# Shaping a nanobody against the helical face of YgiN

A methionine sits on a helix of the quinol monooxygenase YgiN from Actinomycetes, its greasy side chain next to a charged glutamate. Around this pair, helices and neighbouring strands form the site for a 126-residue nanobody. No experiment stands behind what follows: every structure is modelled, and every effect is judged from the predicted interface.

Target sequence: MYSLYGFVTPAPGMRSELREVLLSLVAPSRAEPGNVEYHLHEEDDGRFFLYEVWRGDADFAAHMETPHMTGFARRAGDLIAGAPEAYHGRMISPPVSVRAPV

Starting nanobody: QVQLVESGGGLVQPGGSLRLSCAASGSTSNLYRMGWYRQAPGKQRELVAHIYLLGPPLYADSVKGRFTISRDNAKNTVYLQMNSLKPEDTAVYYCNERPPEYDYSSGQTVLGDDSWGQGTQVTVSS

In silico complex, binder last:
Amino acid sequence: MYSLYGFVTPAPGMRSELREVLLSLVAPSRAEPGNVEYHLHEEDDGRFFLYEVWRGDADFAAHMETPHMTGFARRAGDLIAGAPEAYHGRMISPPVSVRAPV
Amino acid sequence: QVQLVESGGGLVQPGGSLRLSCAASGSTSNLYRMGWYRQAPGKQRELVAHIYLLGPPLYADSVKGRFTISRDNAKNTVYLQMNSLKPEDTAVYYCNERPPEYDYSSGQTVLGDDSWGQGTQVTVSS
Repeated sequence: MYSLYGFVTPAPGMRSELREVLLSLVAPSRAEPGNVEYHLHEEDDGRFFLYEVWRGDADFAAHMETPHMTGFARRAGDLIAGAPEAYHGRMISPPVSVRAPV
Repeated sequence: QVQLVESGGGLVQPGGSLRLSCAASGSTSNLYRMGWYRQAPGKQRELVAHIYLLGPPLYADSVKGRFTISRDNAKNTVYLQMNSLKPEDTAVYYCNERPPEYDYSSGQTVLGDDSWGQGTQVTVSS
């Protein structure tokens, strides 16, 4: 599994608009066949981050080419201050067995 | 329109290393997907690696563990570090870029047309 934390800071005056745009990505991203987790967070000072889990890096690459992500990319220059930050890795701990074989 | 210029090619012995650079100029406001392709004589151009603005690199299986793609957004430059080179890696290496573009016929944003550099020759020979 491929895990990602992605951080974005709103441009001045854009916090509410960025929140709405990022929320609009959640349902389409969760509908992608490779998506395992997709959770948007808002920090107290207005920075946002997504926690994402994908089946593999090829599935994340496919995600980056979807219309919802490329559409967001075209708007990002007006919504976001600075460069986004991302941290990614391979999940090496076993997944939580929320629906474990019982 | 973006212009892409590759550099860093050359002749190297098997097991050697090279670092390719691709400097982008012109319309560089959204370098969303950058990549390297290669073309050996008599063969079709093949993917080596992609890197997105916000995401991991993707590699062809033949280069995984040996090649590393990276980018420097301040310089609008993408790099390919090639280690443990083999004669099979001999090719012209091309830098590639695909921006997001609005497609009026579909009403969606898609990856636009490829932009290509002129290529840089890599030769791995004893």

Residues are numbered sequentially along each chain, without an antibody numbering scheme. Every mutation is in the nanobody, and each mutant is built on and compared with the best design so far.

## The helical face: Met64 to Arg74

Y32F, in CDR1, is predicted to be tolerated, with no real change. The binder's Tyr32 packs against target Met64 and Ala73 and hydrogen-bonds to the Met64 backbone. Phenylalanine gives up that bond but keeps the packing and adds target Thr70, while binder Asn30 gains a hydrogen bond to the Ala73 backbone. The hydroxyl seems dispensable, but Tyr32 stays.

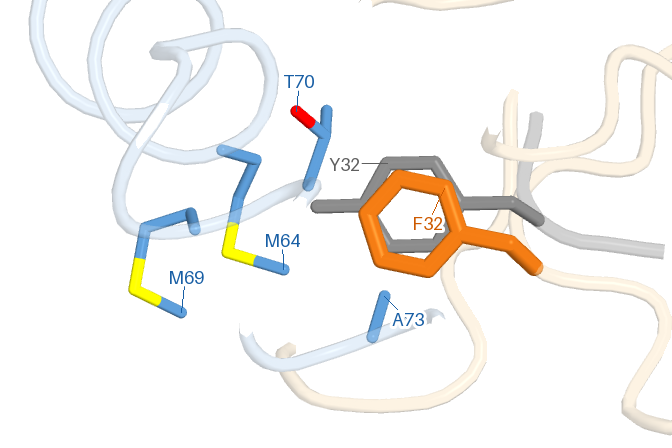
Y32F beside Met64, Thr70 and Ala73, with the old side chain gray, the new one orange and target residues blue. The close-ups each come from a single predicted structure, whose polar contacts are dashed; the discussion ignores those that don't recur across predictions.

In CDR3, T109W is predicted to be advantageous. Like threonine, tryptophan makes a backbone hydrogen bond to target Thr70 and packs on Gly71 and Arg74, though it loses the packing on Thr70. In CDR2, binder Pro56 now reaches target Leu4, and Leu58 reaches Tyr2 and Phe60, so the benefit may come from how the whole nanobody settles. This becomes the best design so far.

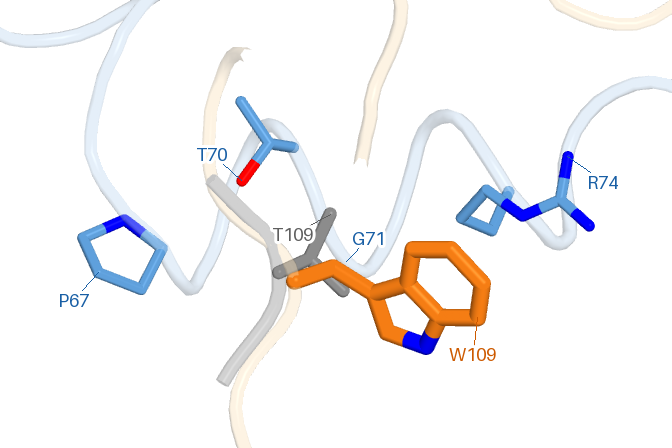
T109W with target Thr70, Gly71 and Arg74.

Y32R is predicted to be severely damaging. Tyrosine's ring lies against target Met64, Thr70 and Ala73, whereas with arginine the model finds no reliable binding arrangement. A flexible, charged side chain probably suits this largely nonpolar patch poorly.

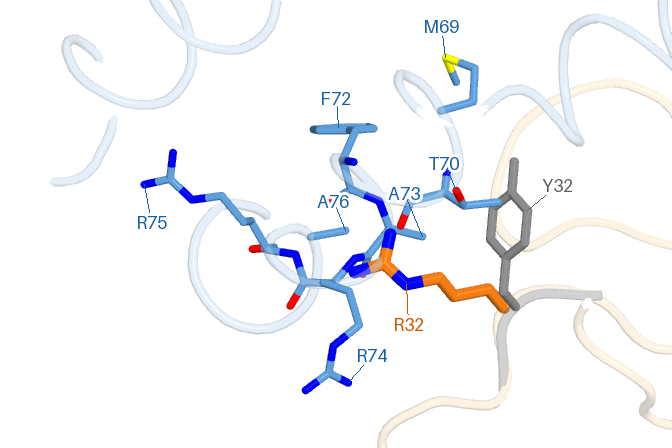
Y32R laid onto the earlier design's pose, near target Thr70, Ala73 and Arg74.

## Around Glu65

Combining Y32K, R33K and Y52F also brings a prediction of heavy damage. Besides Tyr32, this alters binder Arg33, which forms a salt bridge with target Glu65, and Tyr52 in CDR2, which hydrogen-bonds to Glu65 and packs on it and Met64. Lysine keeps Arg33's charge with a different geometry, and phenylalanine lacks Tyr52's hydroxyl. The complex becomes uncertain, and no single mutation can be blamed.

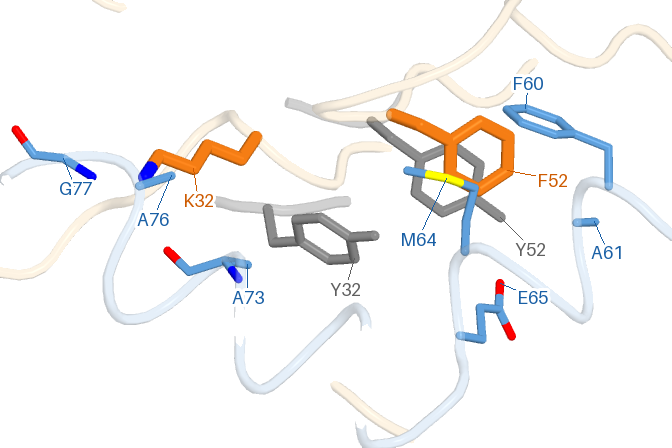
Y52F and Y32K laid onto the earlier design's pose, with target Met64, Glu65 and Ala73.

L111K, in CDR3, is predicted to be highly damaging. Binder Leu111 rests against target Glu65 and Thr70. A lysine might seem a natural partner for glutamate, yet no convincing complex emerges. Leucine probably serves as a nonpolar cover here, and Glu65 already has a partner in Arg33.

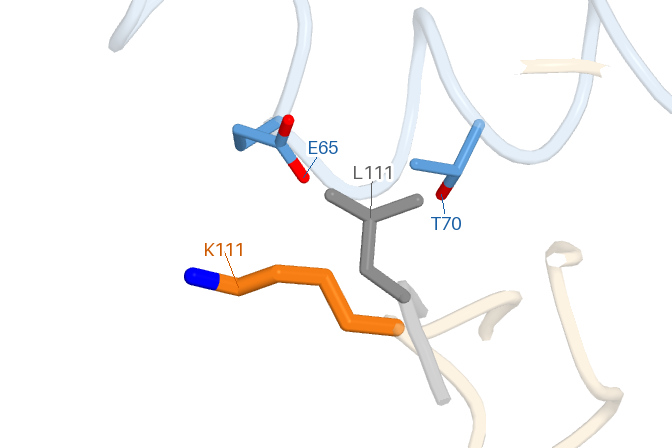
L111K next to target Glu65 and Thr70.

For Y52D, the predicted effect is severely damaging. The binder loses the ring that lies on target Met64 and the hydroxyl that bonds to Glu65, and the model cannot place it with confidence. Aspartate is short and would probably be repelled by the glutamate.

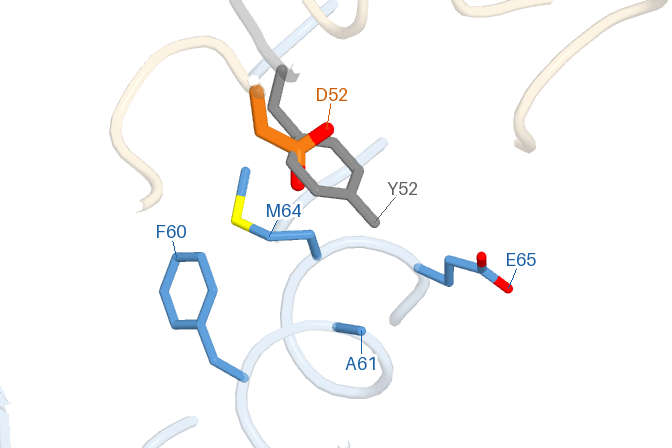
Y52D facing target Met64 and Glu65.

## The Ala73 patch and its neighbours

P100L, in CDR3, is predicted to be strongly advantageous. In the best design so far, binder Pro100 packs only on target Arg74, while leucine spans Thr70, Ala73 and Arg74. Its branched side chain plausibly covers more of the helix, and removing proline may also free the loop. Binder Trp109 loses contact with Gly71, and Leu111 with Thr70, but Leu100 is carried forward.

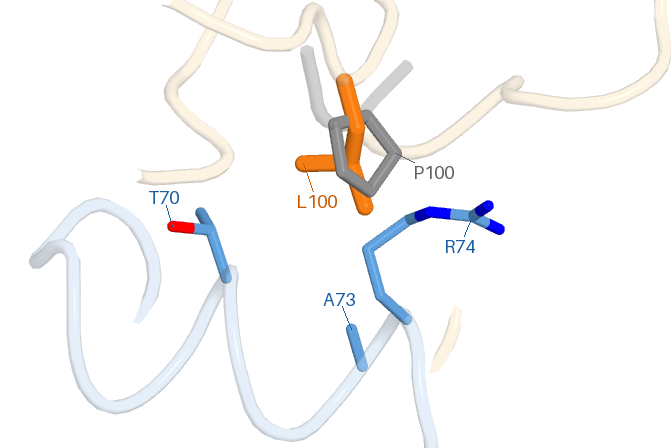
P100L against target Thr70, Ala73 and Arg74.

Together, L31I, L54F and D114G are predicted to be advantageous. Binder positions 31 and 114 make no steady target contact before or after. At 54, in CDR2, phenylalanine keeps leucine's contacts with target Phe72, Ala73 and Pro84, drops Ala76 and adds Met64 and Met69. Binder Tyr52 also picks up target Ala61. An aromatic ring between methionines is an attractive explanation, but its share is not isolated. All three mutations join the best design so far.

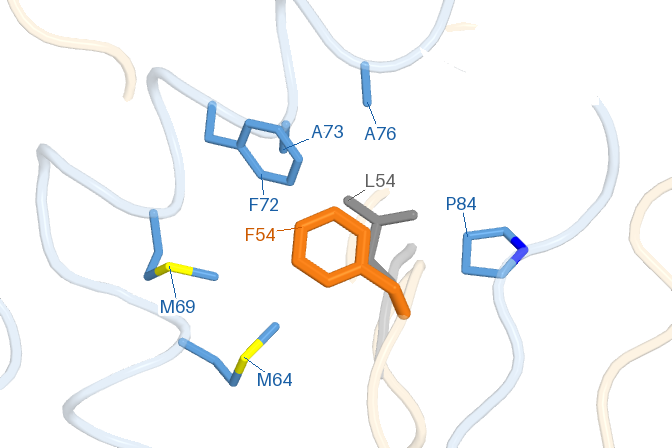
L54F among target Met64, Met69, Phe72, Ala73 and Pro84.

The mutant carrying Y52H, G55L and L100I is predicted to be badly damaging, and its docking is unresolved. Histidine may not reproduce Tyr52's reach to target Glu65. Leucine adds bulk where binder Gly55 only grazes target Phe60 and Ala86, and isoleucine moves the branch of Leu100, now resting on Thr70 and Arg74, toward the backbone. Any of these could be responsible.

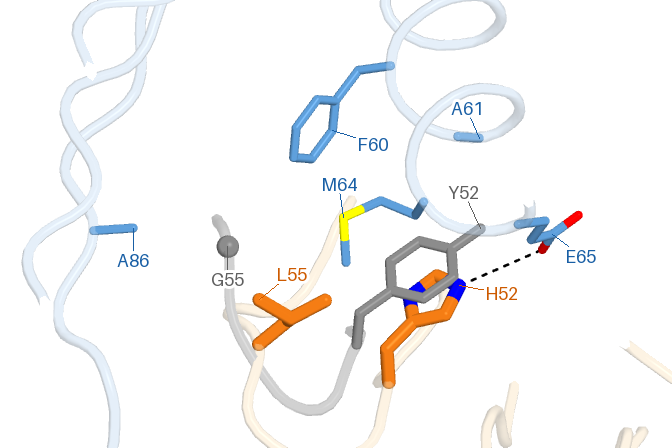
Y52H and G55L near target Phe60, Met64, Glu65 and Ala86.

## CDR3 along Pro67, Thr70 and Arg74

Q108E is predicted to be tolerated, leaving the design about level. Glutamine and glutamate both pack on target Pro67, suggesting a contact that depends more on shape than charge. The binder keeps Gln108.

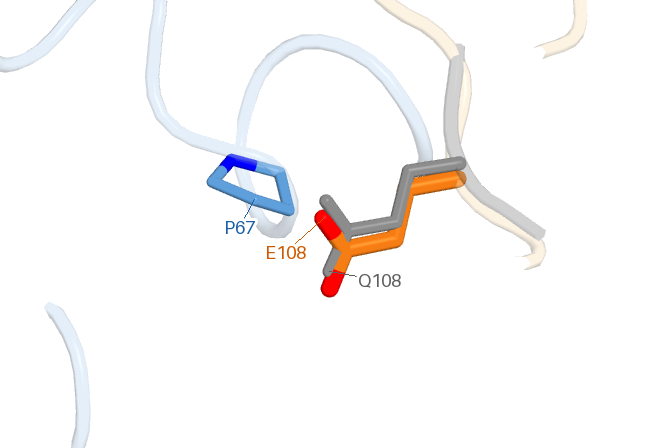
Q108E beside target Pro67.

Y32R, L100N and L111V together are predicted to be severely damaging. They replace the binder's ring on target Met64 with a charge, make the side chain on Thr70 and Arg74 polar, and shorten the one on Glu65. No dependable complex results. Since Y32R was very damaging alone in an earlier design, this says little about the other two.

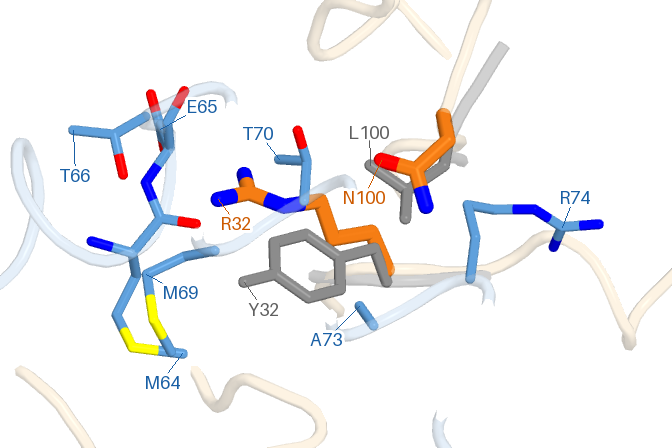
Y32R and L100N laid onto the earlier design's pose, with target Met64, Thr70, Ala73 and Arg74.

With L100H, the prediction is again heavily damaging. Histidine keeps target Arg74 but trades Thr70 for Ala73. Binder Trp109 regains Gly71, while Tyr52 loses Ala61 and Pro57 loses its backbone hydrogen bond to target Tyr2. A flat, polar ring may fit less well than leucine and shift the binder, although these contacts only partly explain so large a drop.

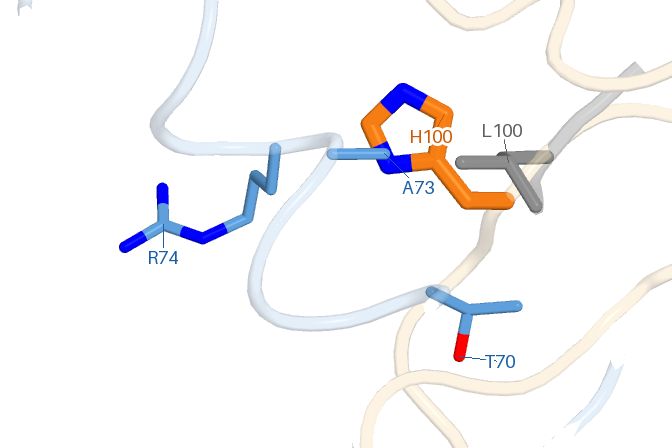
L100H with target Thr70, Ala73 and Arg74.

## CDR2, Phe60 and the strands

The combination of Y32K, Y52K and L58E is predicted to be highly damaging. Both binder tyrosines on target Met64 become charged, as does Leu58, which packs on target Tyr2, Asp57, Phe60 and Ala61. The model settles on no clear complex. Lost packing and an acid near Asp57 are plausible causes that cannot be separated.

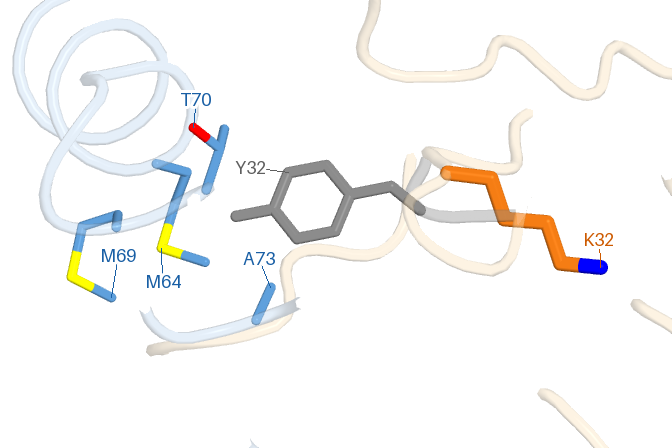
Y32K laid onto the earlier design's pose, near target Met64, Thr70 and Ala73.

P56Y is predicted to be damaging. Binder Pro56 nestles among target Tyr2, Leu4, Phe60, Ala86 and His88, and tyrosine exchanges Tyr2 for Met64. Binder Pro57 gains His88, while Phe54 trades Met69 for Ala76. The larger ring may disturb a loop that compact proline holds in shape.

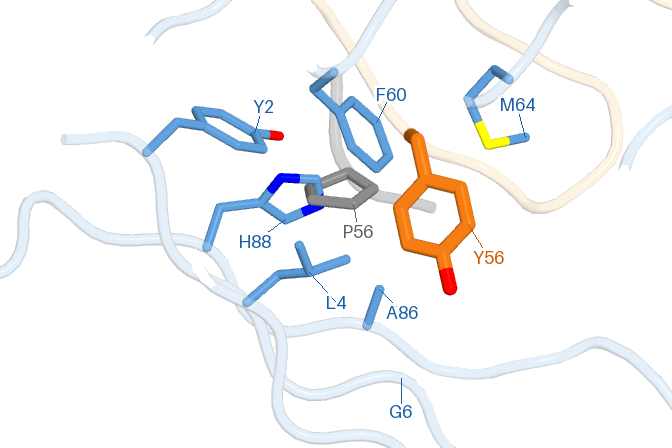
P56Y among target Tyr2, Leu4, Phe60, Met64, Ala86 and His88.

Next door, P57L is also predicted to be damaging. Leucine retains proline's backbone hydrogen bond to target Tyr2 and adds both a backbone bond and packing with His88. Binder Phe54 gains Ala76 and Leu100 gains Ala73, but Tyr52 stops packing on Ala61 and Glu65, and Phe54 leaves Met64. Losses at the centre appear to outweigh the new contacts.

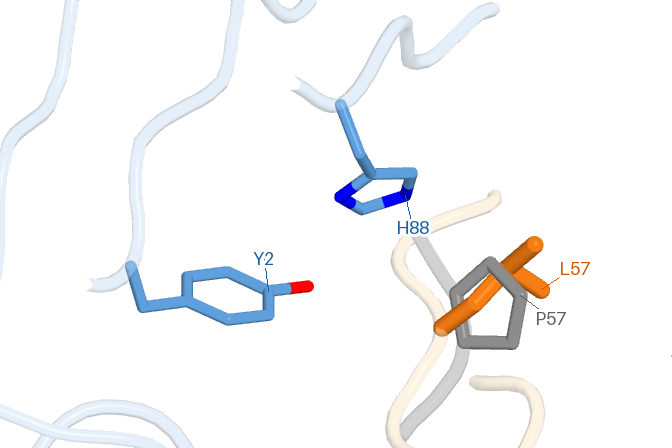
P57L beside target Tyr2 and His88.

## The side chains flanking Met64 and Glu65

The model predicts L111F to be damaging. Both leucine and phenylalanine pack on target Glu65, so the contacts do not explain the difference. Being nonpolar is apparently not enough at this binder position.

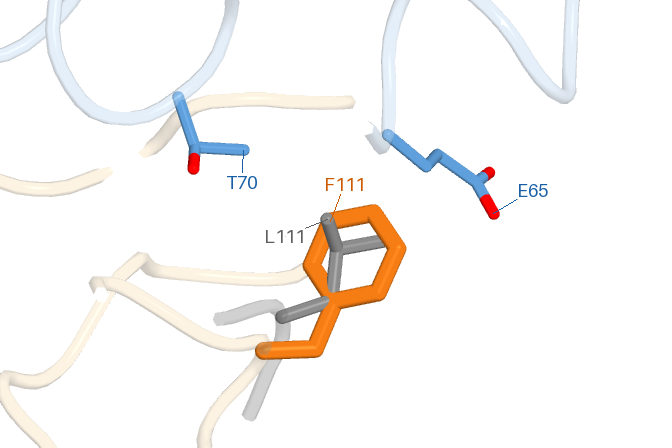
L111F near target Glu65 and Thr70.

Y32L is predicted to be damaging as well. Tyrosine's packing and hydrogen bond give way to glancing contacts with target Met64, Thr70 and Ala73. Because phenylalanine was tolerated without that bond, the missing ring is the likelier cause.

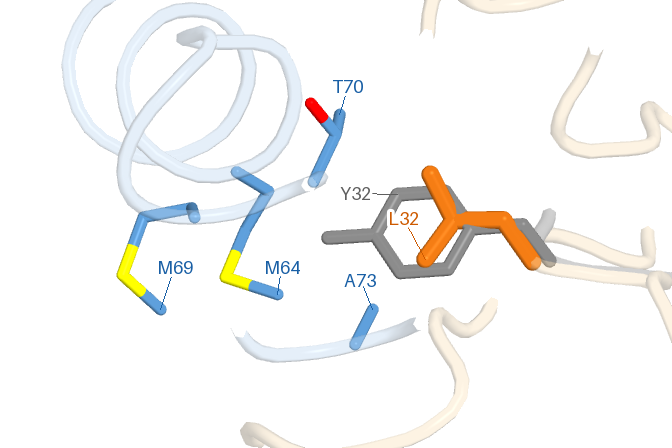
Y32L facing target Met64, Thr70 and Ala73.

Y32F with G55S and P57G is predicted to be tolerated, making no appreciable difference. Binder Phe32 again loses the hydrogen bond and adds target Thr70. Ser55 packs on target Phe60 and Met64, and Gly57 preserves the backbone bond to Tyr2, although binder Pro56 loses its contact there. Gains and losses may balance, and these mutations are not retained.

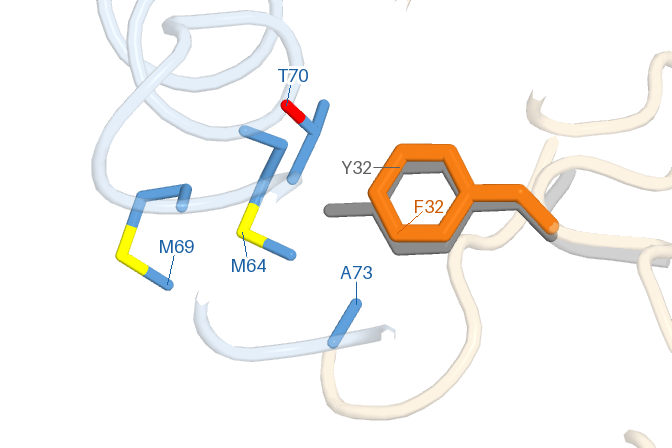
Y32F with target Met64, Thr70 and Ala73.

## The whole interface

The best design overall carries L31I, L54F, P100L, T109W and D114G. It is predicted to be a large improvement on the start, with a confidently modelled interface.

Final nanobody: QVQLVESGGGLVQPGGSLRLSCAASGSTSNIYRMGWYRQAPGKQRELVAHIYLFGPPLYADSVKGRFTISRDNAKNTVYLQMNSLKPEDTAVYYCNERPLEYDYSSGQWVLGDGSWGQGTQVTVSS

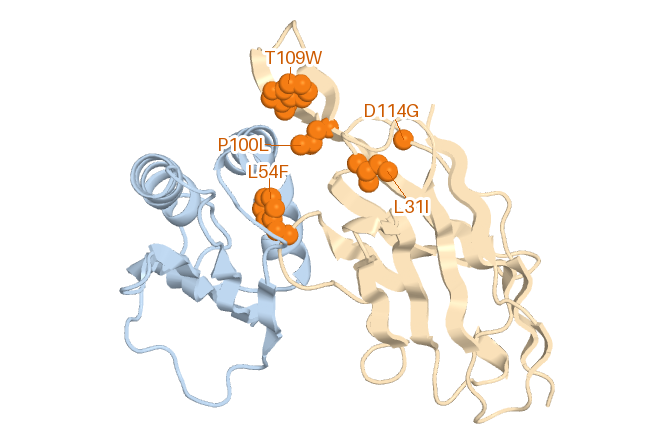
The final complex, with the target pale blue, the binder pale orange and side chains that differ from the start as orange spheres.

The predictions favor an aromatic ring at binder position 32, tyrosine or phenylalanine, against target Met64 and Ala73. They favor keeping Tyr52 and leucine at 111 around target Glu65, where Arg33 supplies a salt bridge. Along target Thr70 and Arg74, they prefer leucine at 100 and tryptophan at 109, while position 108 accepts glutamine or glutamate.

In CDR2, the favored design places Phe54 between the target's methionines and Phe72, though that mutation is only assessed in company. Compact Pro56 and nonpolar Leu58 cover target Tyr2 and Phe60, and the backbone at 57 bonds to Tyr2.

The predictions argue against positive charge at 32 or 111, aspartate at 52, histidine at 100, and larger side chains at 56, 57 or 111. On this model, YgiN favors closely fitted nonpolar packing around Met64, with the polar partners of Glu65 left in place.